Shaping a minibinder for a bacterial AraC family regulator

The starting design is a 63-residue, three-helix minibinder that sits against a bacterial transcriptional regulator of the AraC family, mainly through its second and third helices. All structures and outcomes here are computed rather than measured, and real binding may differ.

Target: MKAALHKSAIPETQIFQVRHLRDPHFDPVWHAHSEYQLFLVLQGSGTRFIGDSITHFGPGELVFTGPHLPHLWRSDEAYFRPGSNLEVEGIVVYLNEHFLGNDILKKTEMVGLQKFFERSLRGLQFQGTVRSKVARMLQNLCTLHGLPSVILLLQMLDLLASTHEFDYVSSRTYEGHETEQEKDRVNLVYAYLLRNFKNKISLEEIAALLHMTPTSFSRYFTSKTGRPFSRFLAEIRISHACKLLTNTEATVAQVCYECGYSTLSNFNKHFREIMHQNPVQYKREFLSI

Starting design: MTLSEALEEAFRILDEGGGSRRALVRAFKLVIKVPDENQQEHLMFMDFLRYLEYLRREERRRR

Co-folded model of the target and the binder:
């Protein structure tokens, strides 16, 4: 499977696309696209990357991902070996938010589906009875055409939207369907952090920026971004540190203080937590070309 | 170039290089030079770094 990262998977004349995949391995290329995606693994195993989540996958995995959420099902190394007889199998469905036109999803009867699409921005992994039922429906969908296939799709979406048998996959949200007001508040915090991360930043000053108490802000921010404010700030700082560490003239101590840390101890702790290695090793590993 | 363009080229390098150390470093150096301009680019940059770390661990295990 060698789908281009930027090409639409859905022909203009179709409401959605379904593909039954049988290949030596799943596509090893990282994908992000505007379509919603439902993916069922029938055969194969490996490592799944969805947003900031990395975990194992195997047969029976059923995941729904929203627009622009980066994803990759990378098959185990054995699948890539020359002479391997191993194969993977799956069913993927692509649809866009406007698959029934621009207006029908706004109607009151569709509120459950609207909320489902919002939840999918973090990716949804299904289990239990809904997983089994939808897996069977997906196999039937592969052989249907015309209106019967649209009816089955809607029945599947209703089941997925109605169930509690899921877990969120990514701790982050990616661009999706937000009100302009919500975008403005999150963007205000983000812009403030990008300009000020080098300095000490208190929860109180960020909360005040949004006219909230610190407790209210903490809950709001975790709800909207999927992670605590302190973790998000650390990620921004360590991201910047990674860029600075490519400069052979900068010491680790200089990078630490440039990124807003007052002690090497905290810098090293956060760097290890986020990058899974220490800063000295990181610099050495990526400067040795 | 934009971060999105840099990521696209980086994934091409990684795919063609088969997870080799040379491909890993080339892809990294291409992306690290490009500033992230907004929240979405920052998130994609962090996700790329995590994916690259996974590939680096796999490359070391094979050696």
């Amino acid at each position: 499977m060698k789908a281009a990262l930027h090409k639409s998977a859905i022909p203009e004349t179709q409401i959605f696309q379904v593909r039954h995949l049988r290949d030596p391995h799943f596509d090893p290329v990282w994908h992000a696209h505007s379509e919603y995606q439902l993916f069922l693994v029938l055969q194969g195993s490996g490592t799944r990357f969805i947003g900031d989540s990395i975990t194992h996958f195997g047969p029976g995995e059923l995941v729904f991902t929203g627009p622009h959420l980066p994803h990759l099902w990378r098959s185990d190394e054995a699948y890539f070996r020359p002479g391997s007889n191993l194969e993977v199998e799956g069913i993927v469905v692509y649809l866009n938010e406007h698959f029934l036109g621009n207006d029908i999803l706004k109607k009151t009867e569709m509120v459950g589906l609207q909320k489902f699409f919002e939840r999918s921005l973090r990716g949804l992994q299904f289990q239990g009875t809904v997983r089994s039922k939808v897996a069977r429906m997906l196999q039937n969908l592969c052989t249907l055409h015309g209106l019967p296939s649209v009816i089955l799709l809607l029945q599947m979406l209703d089941l997925l939207a109605s169930t509690h048998e899921f877990d969120y996959v990514s701790s982050r949200t990616y661009e999706g369907h937000e009100t302009e007001q919500e975008k403005d508040r999150v963007n205000l915090v983000y812009a403030y952090l990008l300009r000020n991360f080098k300095n000490k930043i208190s929860l109180e000053e960020i909360a005040a920026l949004l006219h909230m108490t610190p407790t209210s802000f903490s809950r709001y921010f975790t709800s909207k971004t999927g992670r605590p404010f302190s973790r998000f700030l650390a990620e921004i700082r360590i991201s910047h540190a990674c860029k600075l560490l490519t400069n052979t003239e900068a010491t680790v101590a200089q990078v630490c203080y440039e990124c807003g840390y007052s002690t090497l101890s905290n810098f090293n702790k956060h760097f290890r937590e986020i990058m899974h290695q220490n800063p000295v090793q990181y610099k050495r590993e990526f400067l040795s070309i | 170039m934009t971060l999105s363009e840099a990521l696209e080229e980086a994934f091409r390098i990684l795919d063609e290089g088969g997870g080799s150390r040379r491909a890993l470093v080339r892809a990294f150096k291409l992306v690290i030079k490009v500033p992230d301009e907004n929240q979405q680019e920052h998130l994609m940059f962090m996700d790329f770094l995590r994916y690259l770390e996974y590939l680096r661990r796999e490359e070391r295990r094979r050696r």

Binder helix 2 lies near target T246, E285 and F286, helix 3 stretches from target Y190 to Q277, and helix 1 touches target W30. Each mutant is compared with the parent sequence, meaning the best design so far.

What does F11->R/F48->L do to helices 1 and 3?

Result: It is predicted to diminish binding greatly. Both phenylalanines rest against target W30, and the mutant cannot be placed reliably. Losing aromatic packing around that tryptophan is a plausible cause.

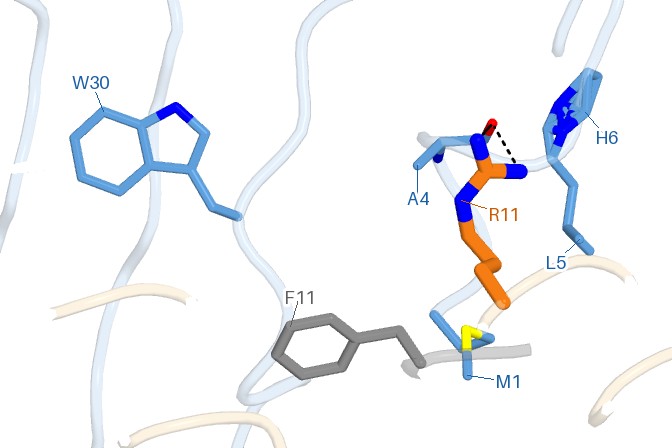
F11->R near target L5, H6 and W30, with the old side chain gray, the new one orange and target residues blue. Dashes in these pictures mark polar contacts in a single prediction; some don't hold up in repeat predictions, and the text doesn't count them.

How does L43->E/R50->L fare in helix 3?

Result: The mutant is far less likely to bind, by the model, and its position is uncertain. Binder L43 lies against target R172 and Y174, while R50 only grazes target D52 and I54. Glutamate may be a poor substitute for leucine's nonpolar surface.

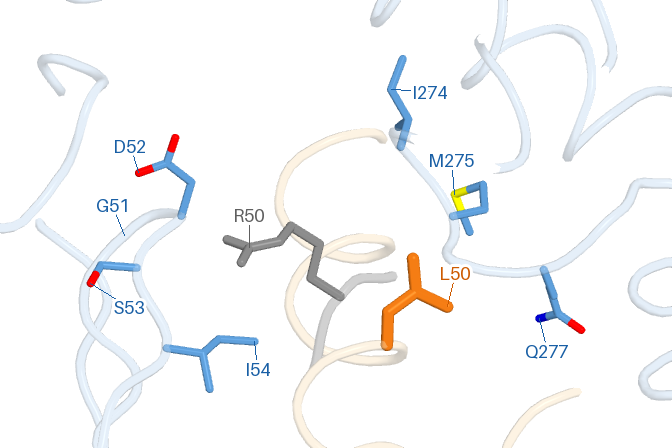
R50->L, overlaid on the parent's pose, near target D52, I54 and I274.

What about H42->F/R50->P in the same helix?

Result: Predicted binding falls sharply, with no dependable pose. Binder H42 nestles against target Y190 and I236. Phenylalanine removes its polar nitrogens and proline tends to break helices, so either change could be responsible.

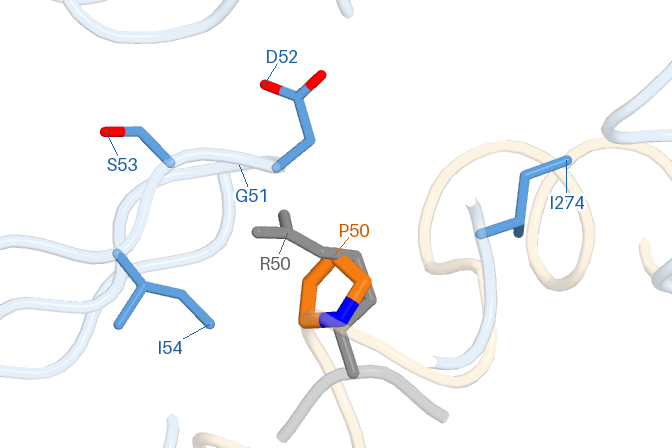
R50->P, overlaid on the parent's pose, near target D52 and I54.

What happens with larger rings in helix 3, L43->W/F48->W?

Result: Binding becomes much less likely, by the model. Binder L43 meets target R172 and Y174, and binder F48 meets target W30. Tryptophans may crowd these sites, though the new pose is too uncertain to tell.

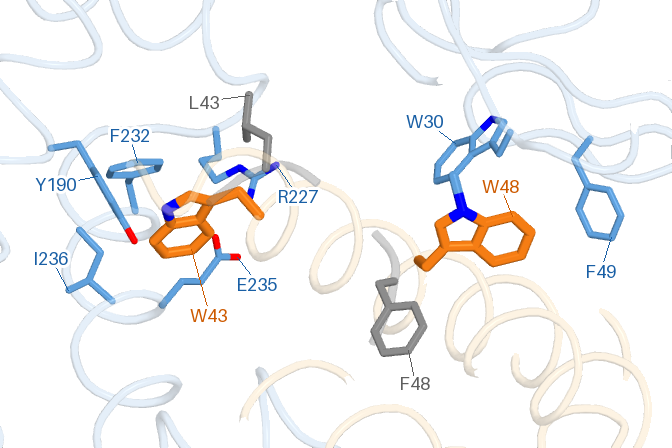
L43->W/F48->W with target W30, F49, Y190 and R227.

How does K29->A/F45->I compare?

Result: It is predicted to diminish binding, and its placement is unclear. In helix 2, K29 only brushes target F286 and I289, whereas F45 in helix 3 presses against target S239 and K243. That makes the lost ring the likelier cause, although neither change is tested alone.

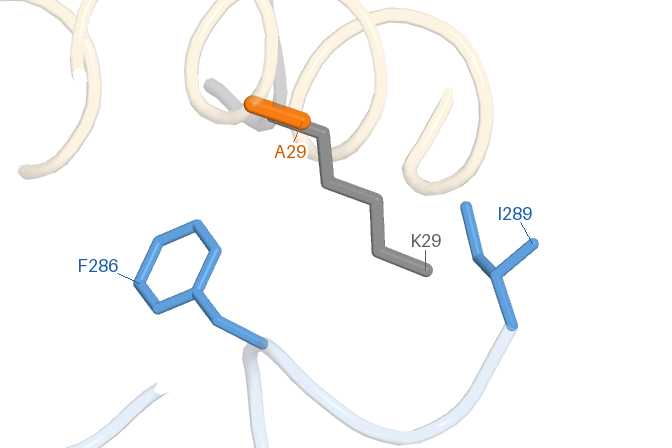
K29->A, overlaid on the parent's pose, beside target F286 and I289.

What follows from Q40->A/D47->P in helix 3?

Result: A large loss of binding is predicted, with no trustworthy pose. Binder Q40 touches target Y174, while D47 meets target W30, forms a salt bridge with target R172 and hydrogen bonds to Y174. Proline cannot make those polar bonds and may also distort the helix.

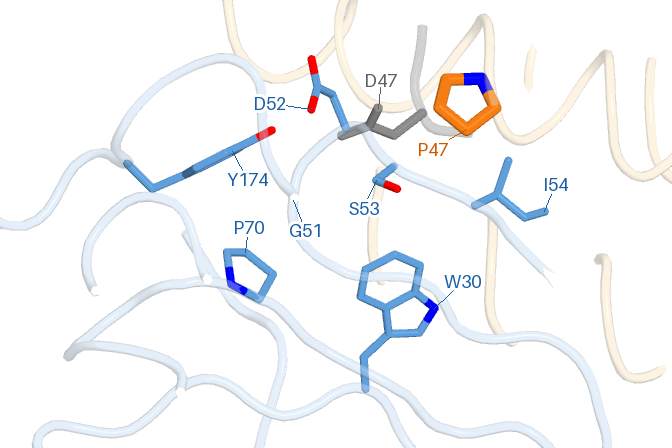
D47->P among target W30, D52 and Y174.

What does L24->R/R50->L do?

Result: It is predicted to boost binding greatly, and becomes the parent sequence. In helix 2, L24 has no stable target partner, but R24 forms a salt bridge with target E285. Binder L50 settles against target D52, and binder R21 gains a hydrogen bond to the backbone of target R284. Since R50->L also appears in a poor mutant, the new charge pair is the more tempting explanation, though unproven.

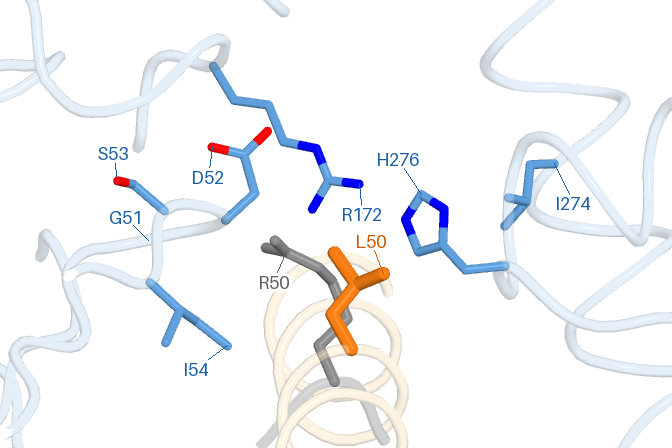
R50->L near target D52, I54 and H276.

On this parent, how does H42->F/D47->A fare?

Result: The model makes binding far less likely and cannot settle on a pose. Binder H42 fits against target Y190, F232 and I236, and binder D47 still bonds to target R172 and Y174. Both changes strip polar groups from helix 3, which may explain the loss.

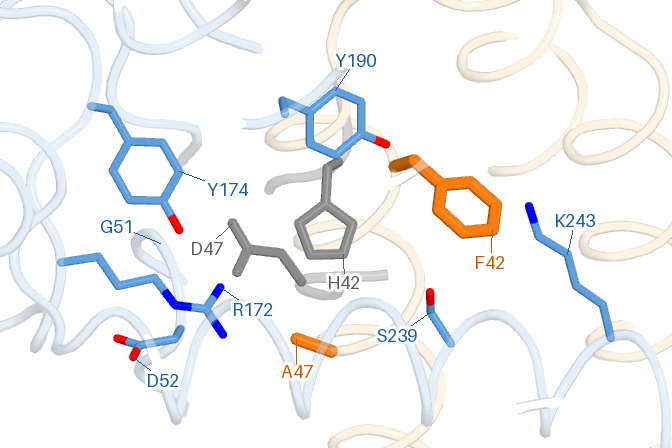
H42->F/D47->A, overlaid on the parent's pose, with target R172, Y174 and Y190.

What about F28->L/D36->V, in helix 2 and the following loop?

Result: This mutant is more likely to bind, by the model, and is carried forward. Binder L28 keeps the phenylalanine's contacts with target T246 and F286 but not C242. Binder V36 gives up a salt bridge to target K243, while binder I32 regains contact with target T246. These mixed shifts do not clearly explain the gain.

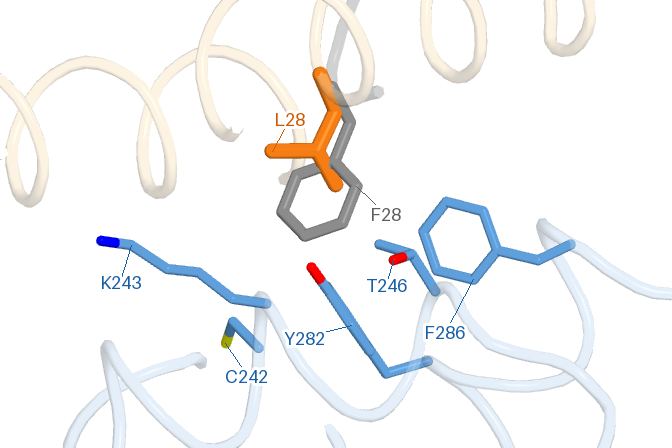
F28->L beside target C242, T246 and F286.

What does E53->T/R57->Y do late in helix 3?

Result: It is predicted to boost binding, and both changes join the parent sequence. Binder T53 keeps the hydrogen bond to target Q277. Binder R57 skims target H276, whereas Y57 has no lasting contact. Elsewhere, binder H42 gains a hydrogen bond to target E235, and binder R56 bonds to target Q277 and the Q281 backbone. The benefit may come from better seating of the helix.

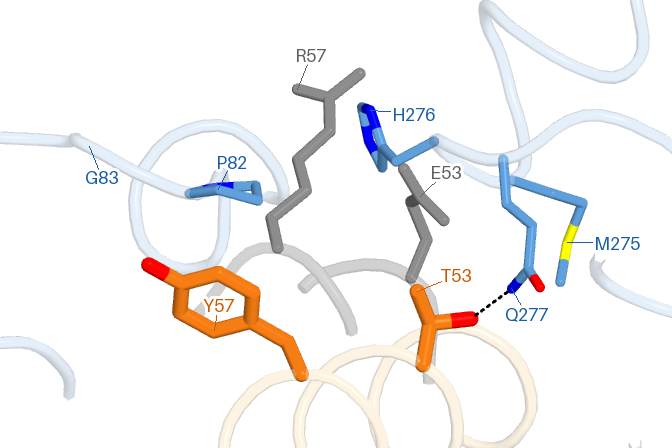
E53->T/R57->Y near target M275, H276 and Q277.

How does S4->I/L28->W fare in helices 1 and 2?

Result: Binding is less likely, by the model. Binder I4 reaches target L5, which serine does not. Binder W28 keeps leucine's partners and adds target Y282 and L287, but binder R21 loses its hydrogen bond to the L287 backbone. Added bulk may displace more useful contacts.

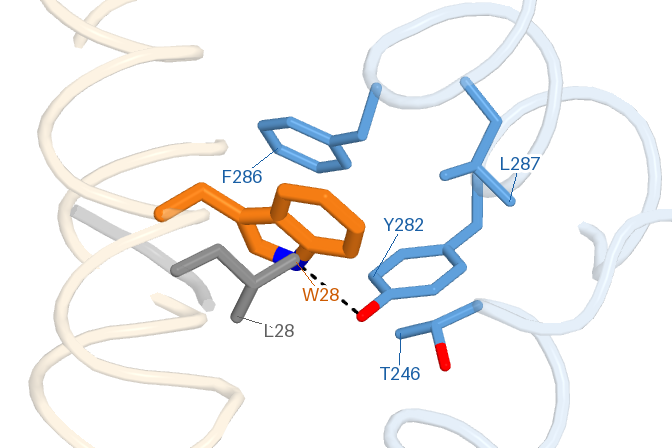
L28->W among target T246, Y282, F286 and L287.

What happens with L43->W/L50->E?

Result: Predicted binding drops steeply. In this parent, L43 only grazes target R227, and L50 skims target I274, M275 and H276. Neither replacement holds a contact, and the binder shifts, separating its F11 from target W30 and its R21 from the backbone of target E285 and L287. Even lightly engaged positions seem able to influence the pose.

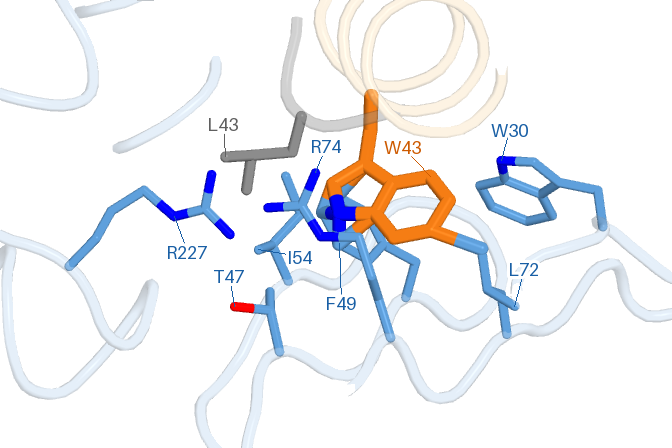
L43->W with target W30, F49, R74 and R227.

What comes of the alanine pair Q40->A/D47->A?

Result: It is predicted to diminish binding. By now binder Q40 has no regular partner, and D47 merely brushes target F49. The alanines touch target E175 and W30, respectively, but binder H42 loses its hydrogen bond to target E235, suggesting an indirect cost.

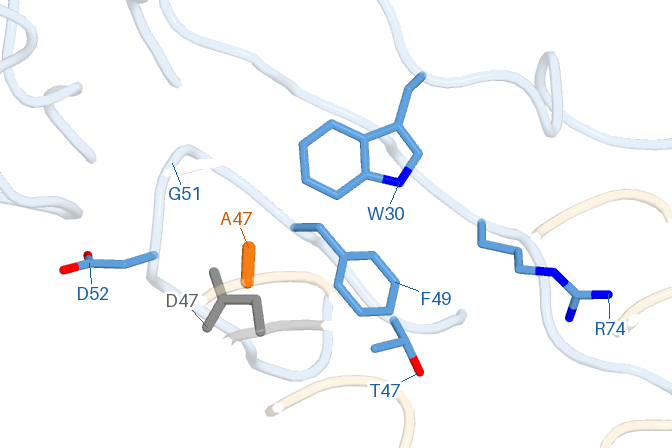
D47->A near target W30, F49 and D52.

How does R21->Y/Q40->A compare?

Result: This mutant is far less likely to bind, by the model. In helix 2, R21 hydrogen bonds to the backbone of target R284, E285 and L287. Of these, tyrosine keeps only E285, adding a bond to target S288. Binder A40 lightly meets target N187, and the bond from binder H42 to target E235 is again lost, so both changes may contribute.

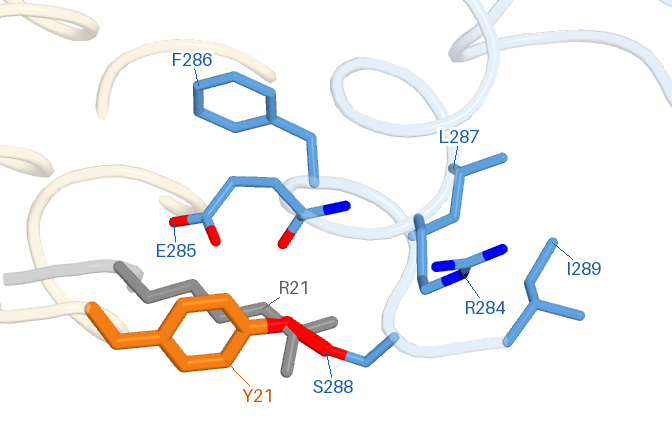
R21->Y beside target R284, E285, L287 and S288.

What does R21->Y/L50->I do?

Result: It is predicted to diminish binding greatly. Binder I50 sits more firmly on target H276 than leucine does, but Y21 again lacks the backbone bonds to target R284 and L287. The shared pattern suggests that arginine, with its several hydrogen bond donors, suits this stretch better than tyrosine.

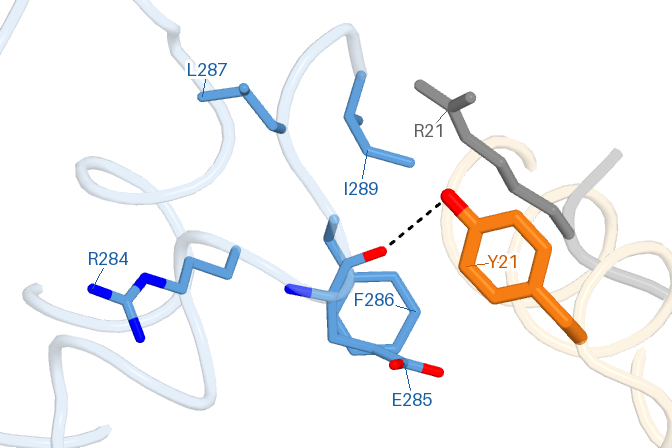
R21->Y beside target R284, E285, F286 and L287.

The best design overall carries L24->R/F28->L/D36->V/R50->L/E53->T/R57->Y. It has a confidently modelled interface and is predicted to be far more likely to bind than the start.

Final design: MTLSEALEEAFRILDEGGGSRRARVRALKLVIKVPVENQQEHLMFMDFLLYLTYLRYEERRRR

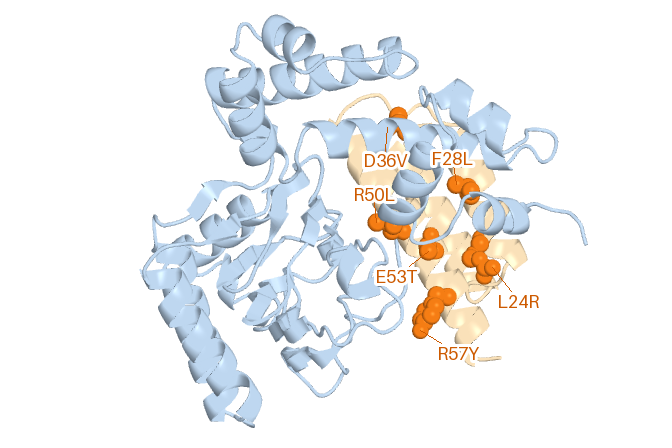
The final complex, with the target pale blue, the binder pale orange and side chains that differ from the start as orange spheres.

The predictions favor arginines around target E285, with binder R21 bonding to the backbone and R24 and R56 forming salt bridges. They favor moderate nonpolar side chains at binder positions 25, 28 and 32, over target F286, T246 and K243. In helix 3, the preferred design places a polar ring, H42, by target Y190 and E235, nonpolar F45, M46 and L49 around target S239, and a small hydrogen bonding residue, T53, by target Q277. Aromatic F11 in helix 1 covers target W30.

Because the changes come in pairs, individual blame remains an inference. Even so, the predictions argue against proline in helix 3, tyrosine at binder position 21, tryptophan at 28 or 43, glutamate at 43, and replacing H42 or D47. Extra contacts alone do not ensure better predicted binding.